Minibinder design against flagellar FliJ

Target, FliJ from Hyphomicrobiales (possibly a single domain of it): MKKSDRKMRRIAAVQARLHRIAEWNLMECQAKETELGERQRRIIEGFNDDTRLSDLVAQTASRSLRAASVEQGVIAKAKERLAAHARDEARKLKQVLRKVHRAAGRAFRDEEKLILESEIEQSVIRSAGKI

Starting binder, 84 residues: MSDALREIASTLLSILDRTEEDAEPNAEELLSEVRRFMDEVREASGTASESERAVLKYLYPLAEDLEEALESIIKIKRMAASPD

The site lay mostly on target helices. Binder helix 1 ran along target Leu56, Thr60, Arg63 and Arg66, while helix 3 stretched from target Leu53 past Arg39 and Glu71 to Asn25 and His85. All structures and binding effects here were model predictions, and experiments might show otherwise. Mutations refer to the binder, and each candidate was compared with the parent sequence, the best design up to that point.

1. p.Ser72Lys gave a much poorer predicted binder and was dropped. In helix 3, Ser72 had hydrogen-bonded to target Glu71. The lysine candidate could not be placed reliably, but a long cation may have fitted badly near target Lys32 and Arg39.

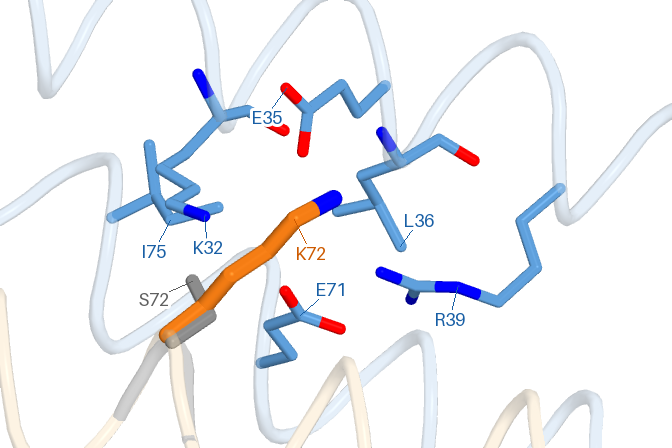
p.Ser72Lys laid onto the earlier pose near target Lys32, Arg39 and Glu71, with the old side chain gray, the new one orange and target residues blue. These views use one predicted model apiece and draw its polar contacts as dashes; the discussion ignores those that don't recur across predictions.

2. p.Asp17Val, in helix 1, was expected to help and entered the parent sequence. Valine still packed against target Arg63 but gave up the aspartate's salt bridge. Binder Glu20 formed one with that arginine instead, which probably made the charge at 17 dispensable.

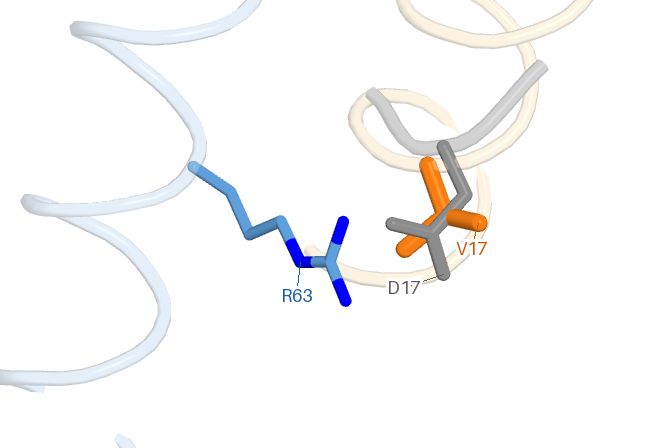
p.Asp17Val beside target Arg63.

3. p.Thr19Ile, also in helix 1, was expected to hurt badly and was discarded. Threonine had only grazed target Ala67 and Val70. Isoleucine packed on Val70, but the binder lost contacts with target Val74 and Cys29, suggesting that the added bulk shifted its seating.

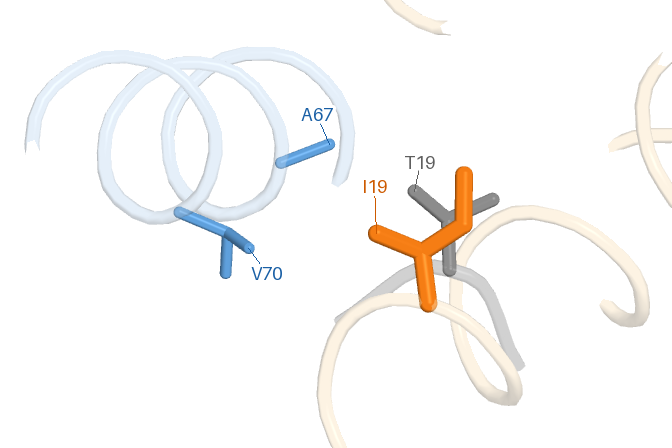
p.Thr19Ile beside target Ala67 and Val70.

4. p.Leu16Val/p.Asp65Tyr/p.Ala69His made a far poorer predicted binder and was not kept. Leu16 had rested on target Arg63, Asp65 had paired with target Arg42, and Ala69 had skimmed target Arg39 and Glu71. No dependable pose emerged. Losing the acid and adding rings to helix 3 were plausible causes, though no mutation was tested alone.

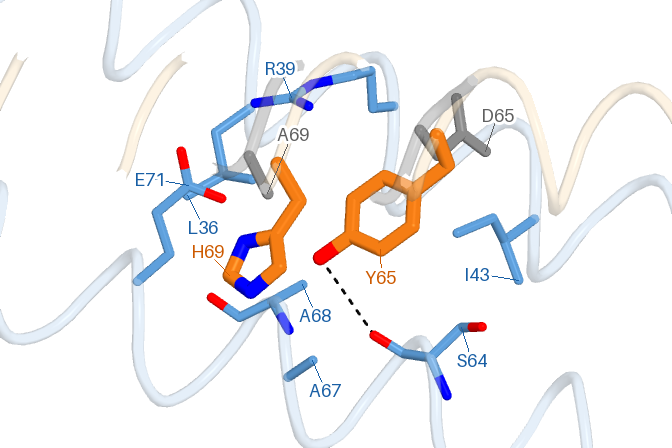
p.Asp65Tyr and p.Ala69His near target Arg39, Ile43 and Glu71.

5. p.Ile76Val yielded a better predicted binder, which became the parent sequence. The shorter helix 3 side chain kept target Lys32 and Ile75 but let go of Cys29 and Val74, and binder Lys77 took up Val74. Trimming a methyl group may have let the helix settle more comfortably.

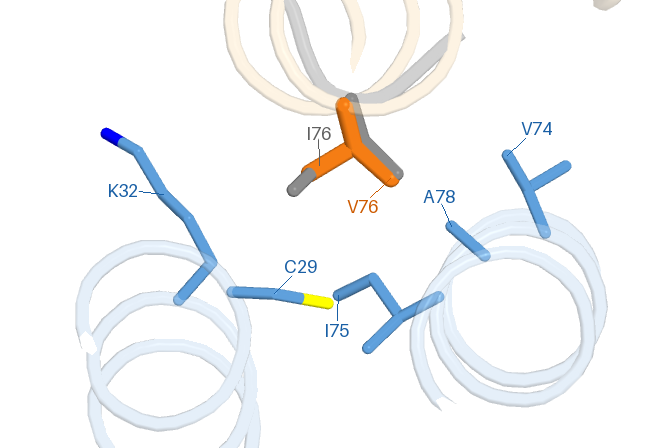
p.Ile76Val among target Cys29, Lys32, Val74 and Ile75.

6. p.Met79Asp was expected to hurt severely and was rejected. Late in helix 3, Met79 had lain across target Asn25, Glu28 and Cys29. The candidate had no trustworthy pose; a short acid presumably supplied little packing and repelled Glu28.

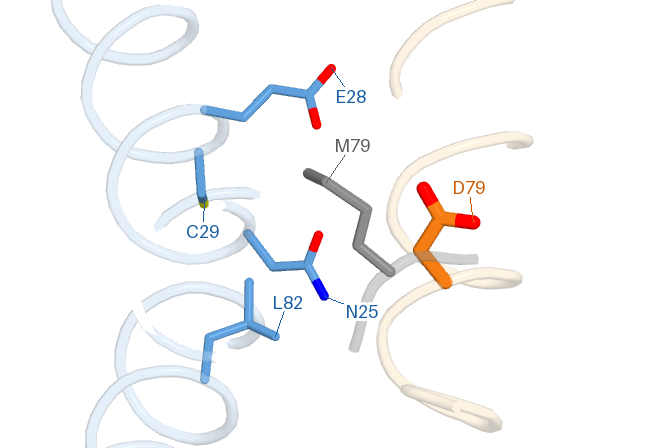
p.Met79Asp near target Asn25, Glu28 and Cys29.

7. p.Met79Lys produced a poorer predicted binder, so methionine stayed. Lysine hydrogen-bonded to target Asn25 and formed a salt bridge with Glu28, but no longer packed on Cys29. Complementary charge apparently did not repay the lost nonpolar contact.

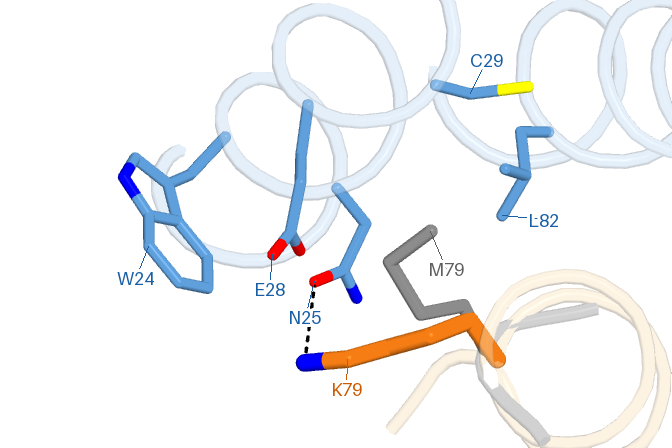
p.Met79Lys near target Asn25, Glu28 and Cys29.

8. p.Glu20Asp/p.Glu68Lys/p.Pro83Ile was expected to help, and all were carried forward. Asp20 preserved the contacts with target Arg63 and Arg66. Lys68 escaped repulsion from target Glu35, but lost the Arg39 salt bridge and approached the like-charged Arg42. Near the C-terminus, Ile83 packed on target Arg81, Leu82 and His85, where proline had reached only His85, and binder Asp84 paired with Arg81. That broader contact may have helped, but the mutations' contributions could not be separated.

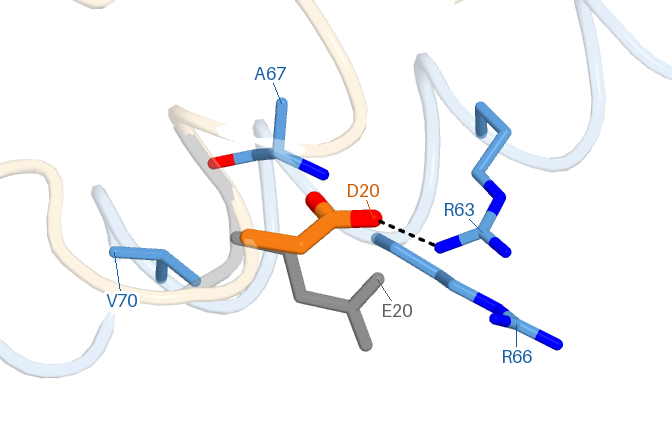
p.Glu20Asp beside target Arg63 and Arg66.

9. p.Met79Gln/p.Ala81Met/p.Ile83Tyr gave a much poorer predicted binder and was set aside. Gln79 traded methionine's packing for a hydrogen bond to target Glu28, and Met81 found no lasting partner where alanine had brushed target Arg81. Tyr83 hydrogen-bonded to target Asn25 but left Arg81, as did the backbone hydrogen bond from binder Ala80. The new polar contacts seemed inadequate replacements.

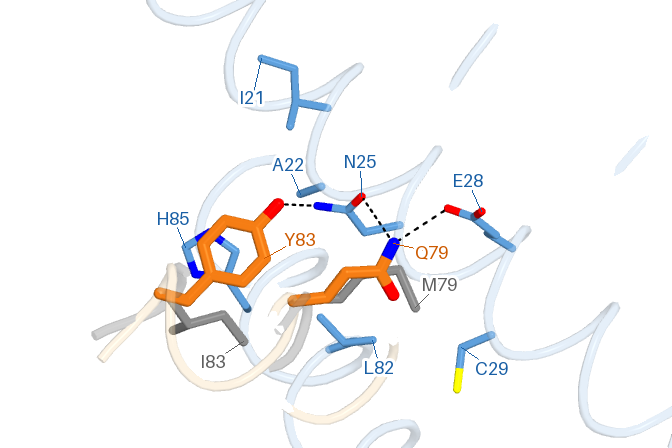
p.Ile83Tyr and p.Met79Gln near target Asn25, Glu28, Leu82 and His85.

10. p.Met79Gln alone was expected to hurt and was not adopted. Glutamine hydrogen-bonded to target Asn25 and Glu28 and packed on Asn25 and Leu82, yet missed Cys29. Together with aspartate and lysine, it suggested that this position preferred a nonpolar chain. The setback was smaller than in candidate 9, implicating the other mutations there too.

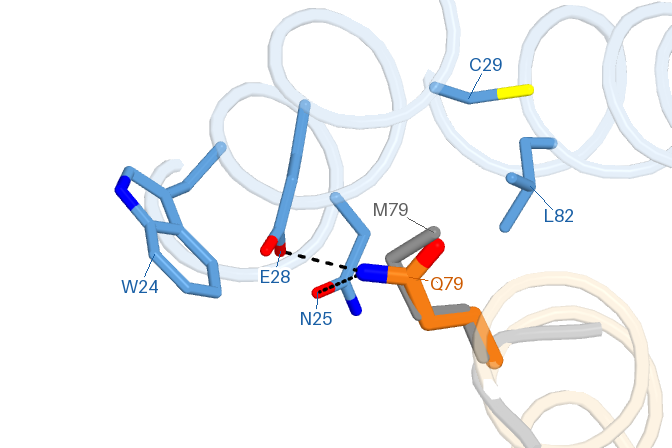
p.Met79Gln near target Asn25, Glu28, Cys29 and Leu82.

11. p.Arg6Thr/p.Ala69Thr/p.Ser72Thr was a better predicted binder and became the parent sequence. In helix 1, Thr6 lost arginine's faint contact with target Leu56. Thr69 added hydrogen bonds to target Arg39 and Glu71, while Thr72 kept serine's bond to Glu71 and gained packing on Lys32 and Ile75. Binder Glu21 also paired with target Arg63. Threonine's compact pairing of hydroxyl and methyl plausibly suited this mixed surface, although no single mutation could be credited.

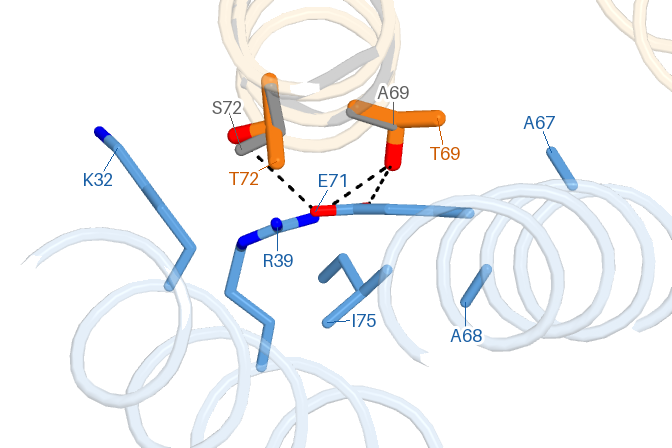
p.Ser72Thr and p.Ala69Thr near target Lys32, Arg39, Glu71 and Ile75.

12. p.Tyr58Leu left predicted binding about the same and was not retained. Early in helix 3, leucine packed on target Val57 whereas tyrosine had packed on Leu53, apparently an even exchange of hydrophobic contacts.

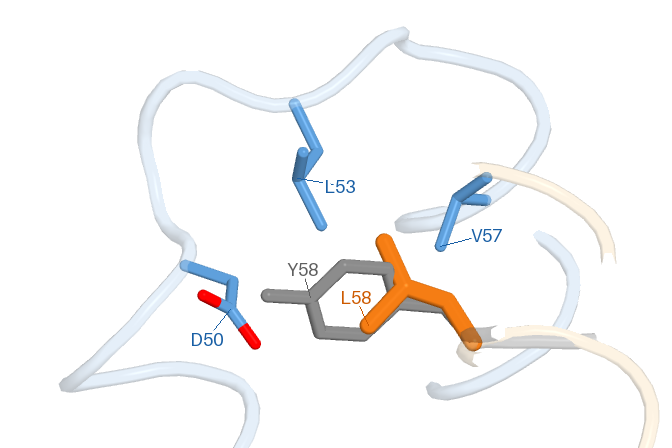
p.Tyr58Leu near target Leu53 and Val57.

13. p.Leu62Gln was expected neither to help nor to hurt, and leucine remained. Leu62 had packed on target Ile43, Thr60 and Ala61. Glutamine lost Ile43 but hydrogen-bonded to Thr60, Ser64 and the Ala61 backbone, so the available polar partners probably compensated.

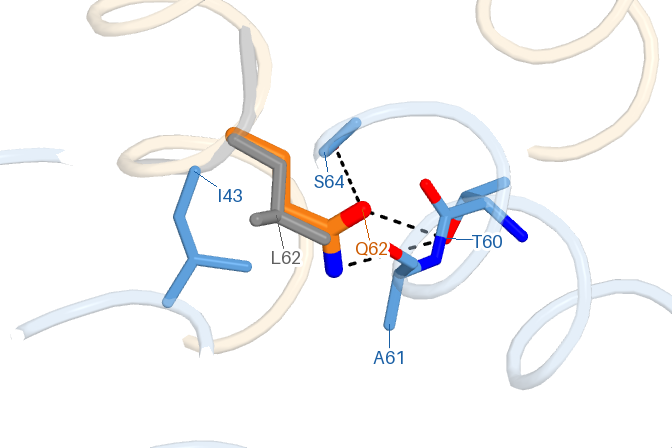
p.Leu62Gln among target Ile43, Thr60, Ala61 and Ser64.

14. p.Leu62Asn/p.Thr72Val/p.Lys75Pro resulted in a far poorer predicted binder and was abandoned. The pose changed: Asn62 moved to target Leu18 and Lys92, Val72 moved to target Ala78, Arg81 and Leu82, and Pro75 had no stable contact. The Thr72 hydrogen bond to target Glu71 and the Lys75 salt bridge to Glu28 were gone. Proline may also have distorted helix 3, but the causes remained entangled.

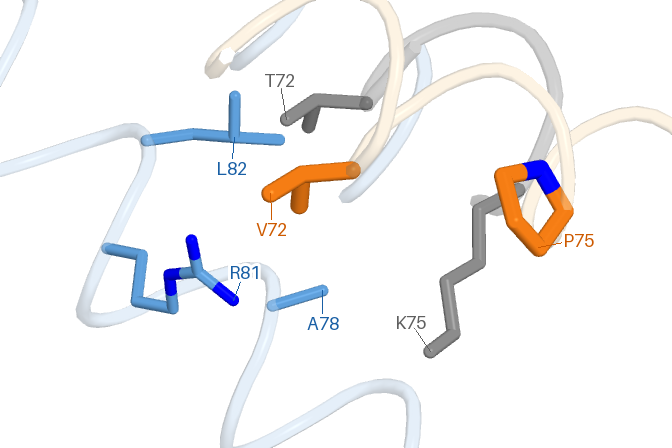
p.Thr72Val and p.Lys75Pro near target Ala78, Arg81 and Leu82, with the old binder laid onto the new pose.

15. p.Leu13Glu/p.Lys75Phe/p.Ala80Val was a comparable predicted binder, leaving the parent sequence unchanged. Glu13 kept leucine's packing on target Gln59 and Arg63 and added a hydrogen bond to Gln59. Phe75 packed on target Glu28 and Lys32 without the salt bridge, and Val80 packed on target Arg81 in place of a backbone hydrogen bond. Binder Asp20 and Glu21 lost their bridges to Arg63. Gains and losses may have cancelled.

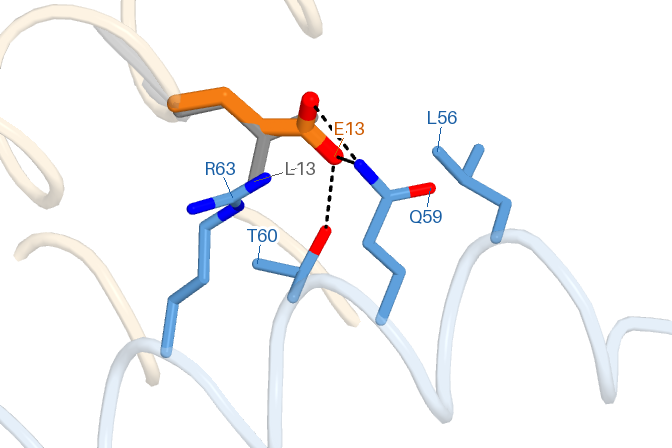
p.Leu13Glu near target Gln59, Thr60 and Arg63.

16. p.Ala4Glu/p.Tyr58Leu/p.Leu62Gln was expected to make little difference and was not taken forward. Position 4 stayed clear of the target, Leu58 packed on target Leu53 and Val57, and Gln62 again gave up Ile43 while hydrogen-bonding to Thr60. This agreed with the separate results at 58 and 62.

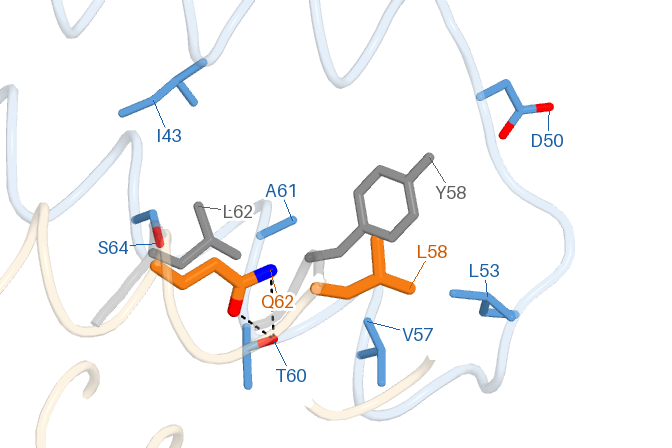
p.Leu62Gln and p.Tyr58Leu near target Leu53, Val57, Thr60 and Ala61.

17. p.Ile73Ala/p.Ile83Leu/p.Asp84Trp was expected to hurt greatly and was rejected. Ala73 lost isoleucine's packing on target Glu71 and Val74. Leu83 kept target His85 but exchanged Arg81 for Leu82, and Trp84, in the terminal loop, packed on Arg81 without the aspartate's salt bridge. The missing helix 3 packing and charge pair were both plausible causes.

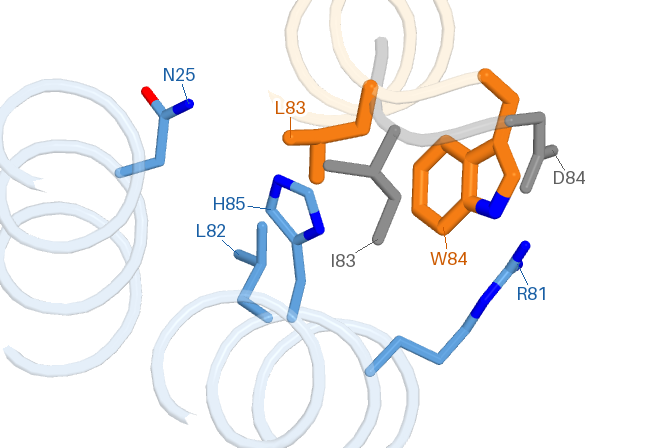
p.Ile83Leu and p.Asp84Trp near target Arg81, Leu82 and His85.

The best design was candidate 11, a far better predicted binder than the start, with a confidently modelled interface. It carried p.Arg6Thr/p.Asp17Val/p.Glu20Asp/p.Glu68Lys/p.Ala69Thr/p.Ser72Thr/p.Ile76Val/p.Pro83Ile.

Final sequence: MSDALTEIASTLLSILVRTDEDAEPNAEELLSEVRRFMDEVREASGTASESERAVLKYLYPLAEDLEKTLETIIKVKRMAASID

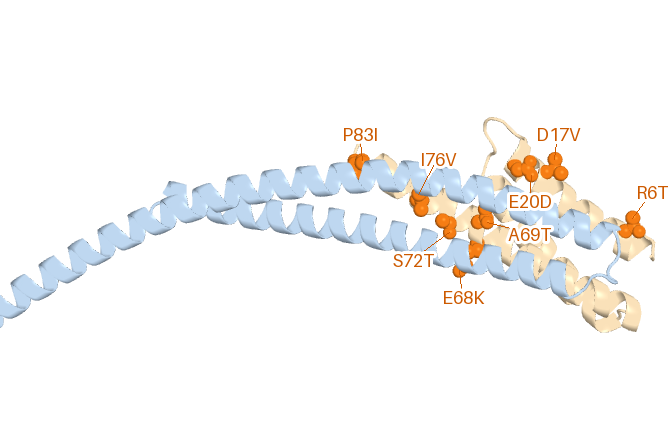
The final complex, with the target pale blue, the binder pale orange and side chains that differ from the start as orange spheres.

The predictions favored a binder that combined close packing with acids facing the target's arginines. In helix 1, Leu12, Leu16 and Val17 covered target Thr60 and Arg63, with Asp20 and Glu21 supplying charge. In helix 3 and the tail, Asp65 and Asp84 paired with target Arg42 and Arg81, and Ile73 and Ile83 supplied packing, though these were changed only in combinations. The best design had small hydroxyl side chains at 69 and 72 facing target Glu71. Single mutations supported valine at 17 and 76 and, most clearly, methionine at 79 against target Asn25, Glu28 and Cys29. Position 58 tolerated leucine and position 62 glutamine.

The predictions disfavored isoleucine at 19, lysine at 72 and every charged or polar replacement tried at 79. Combinations that put rings at 65 and 69, proline at 75, or alanine at 73 with tryptophan at 84 also fared badly.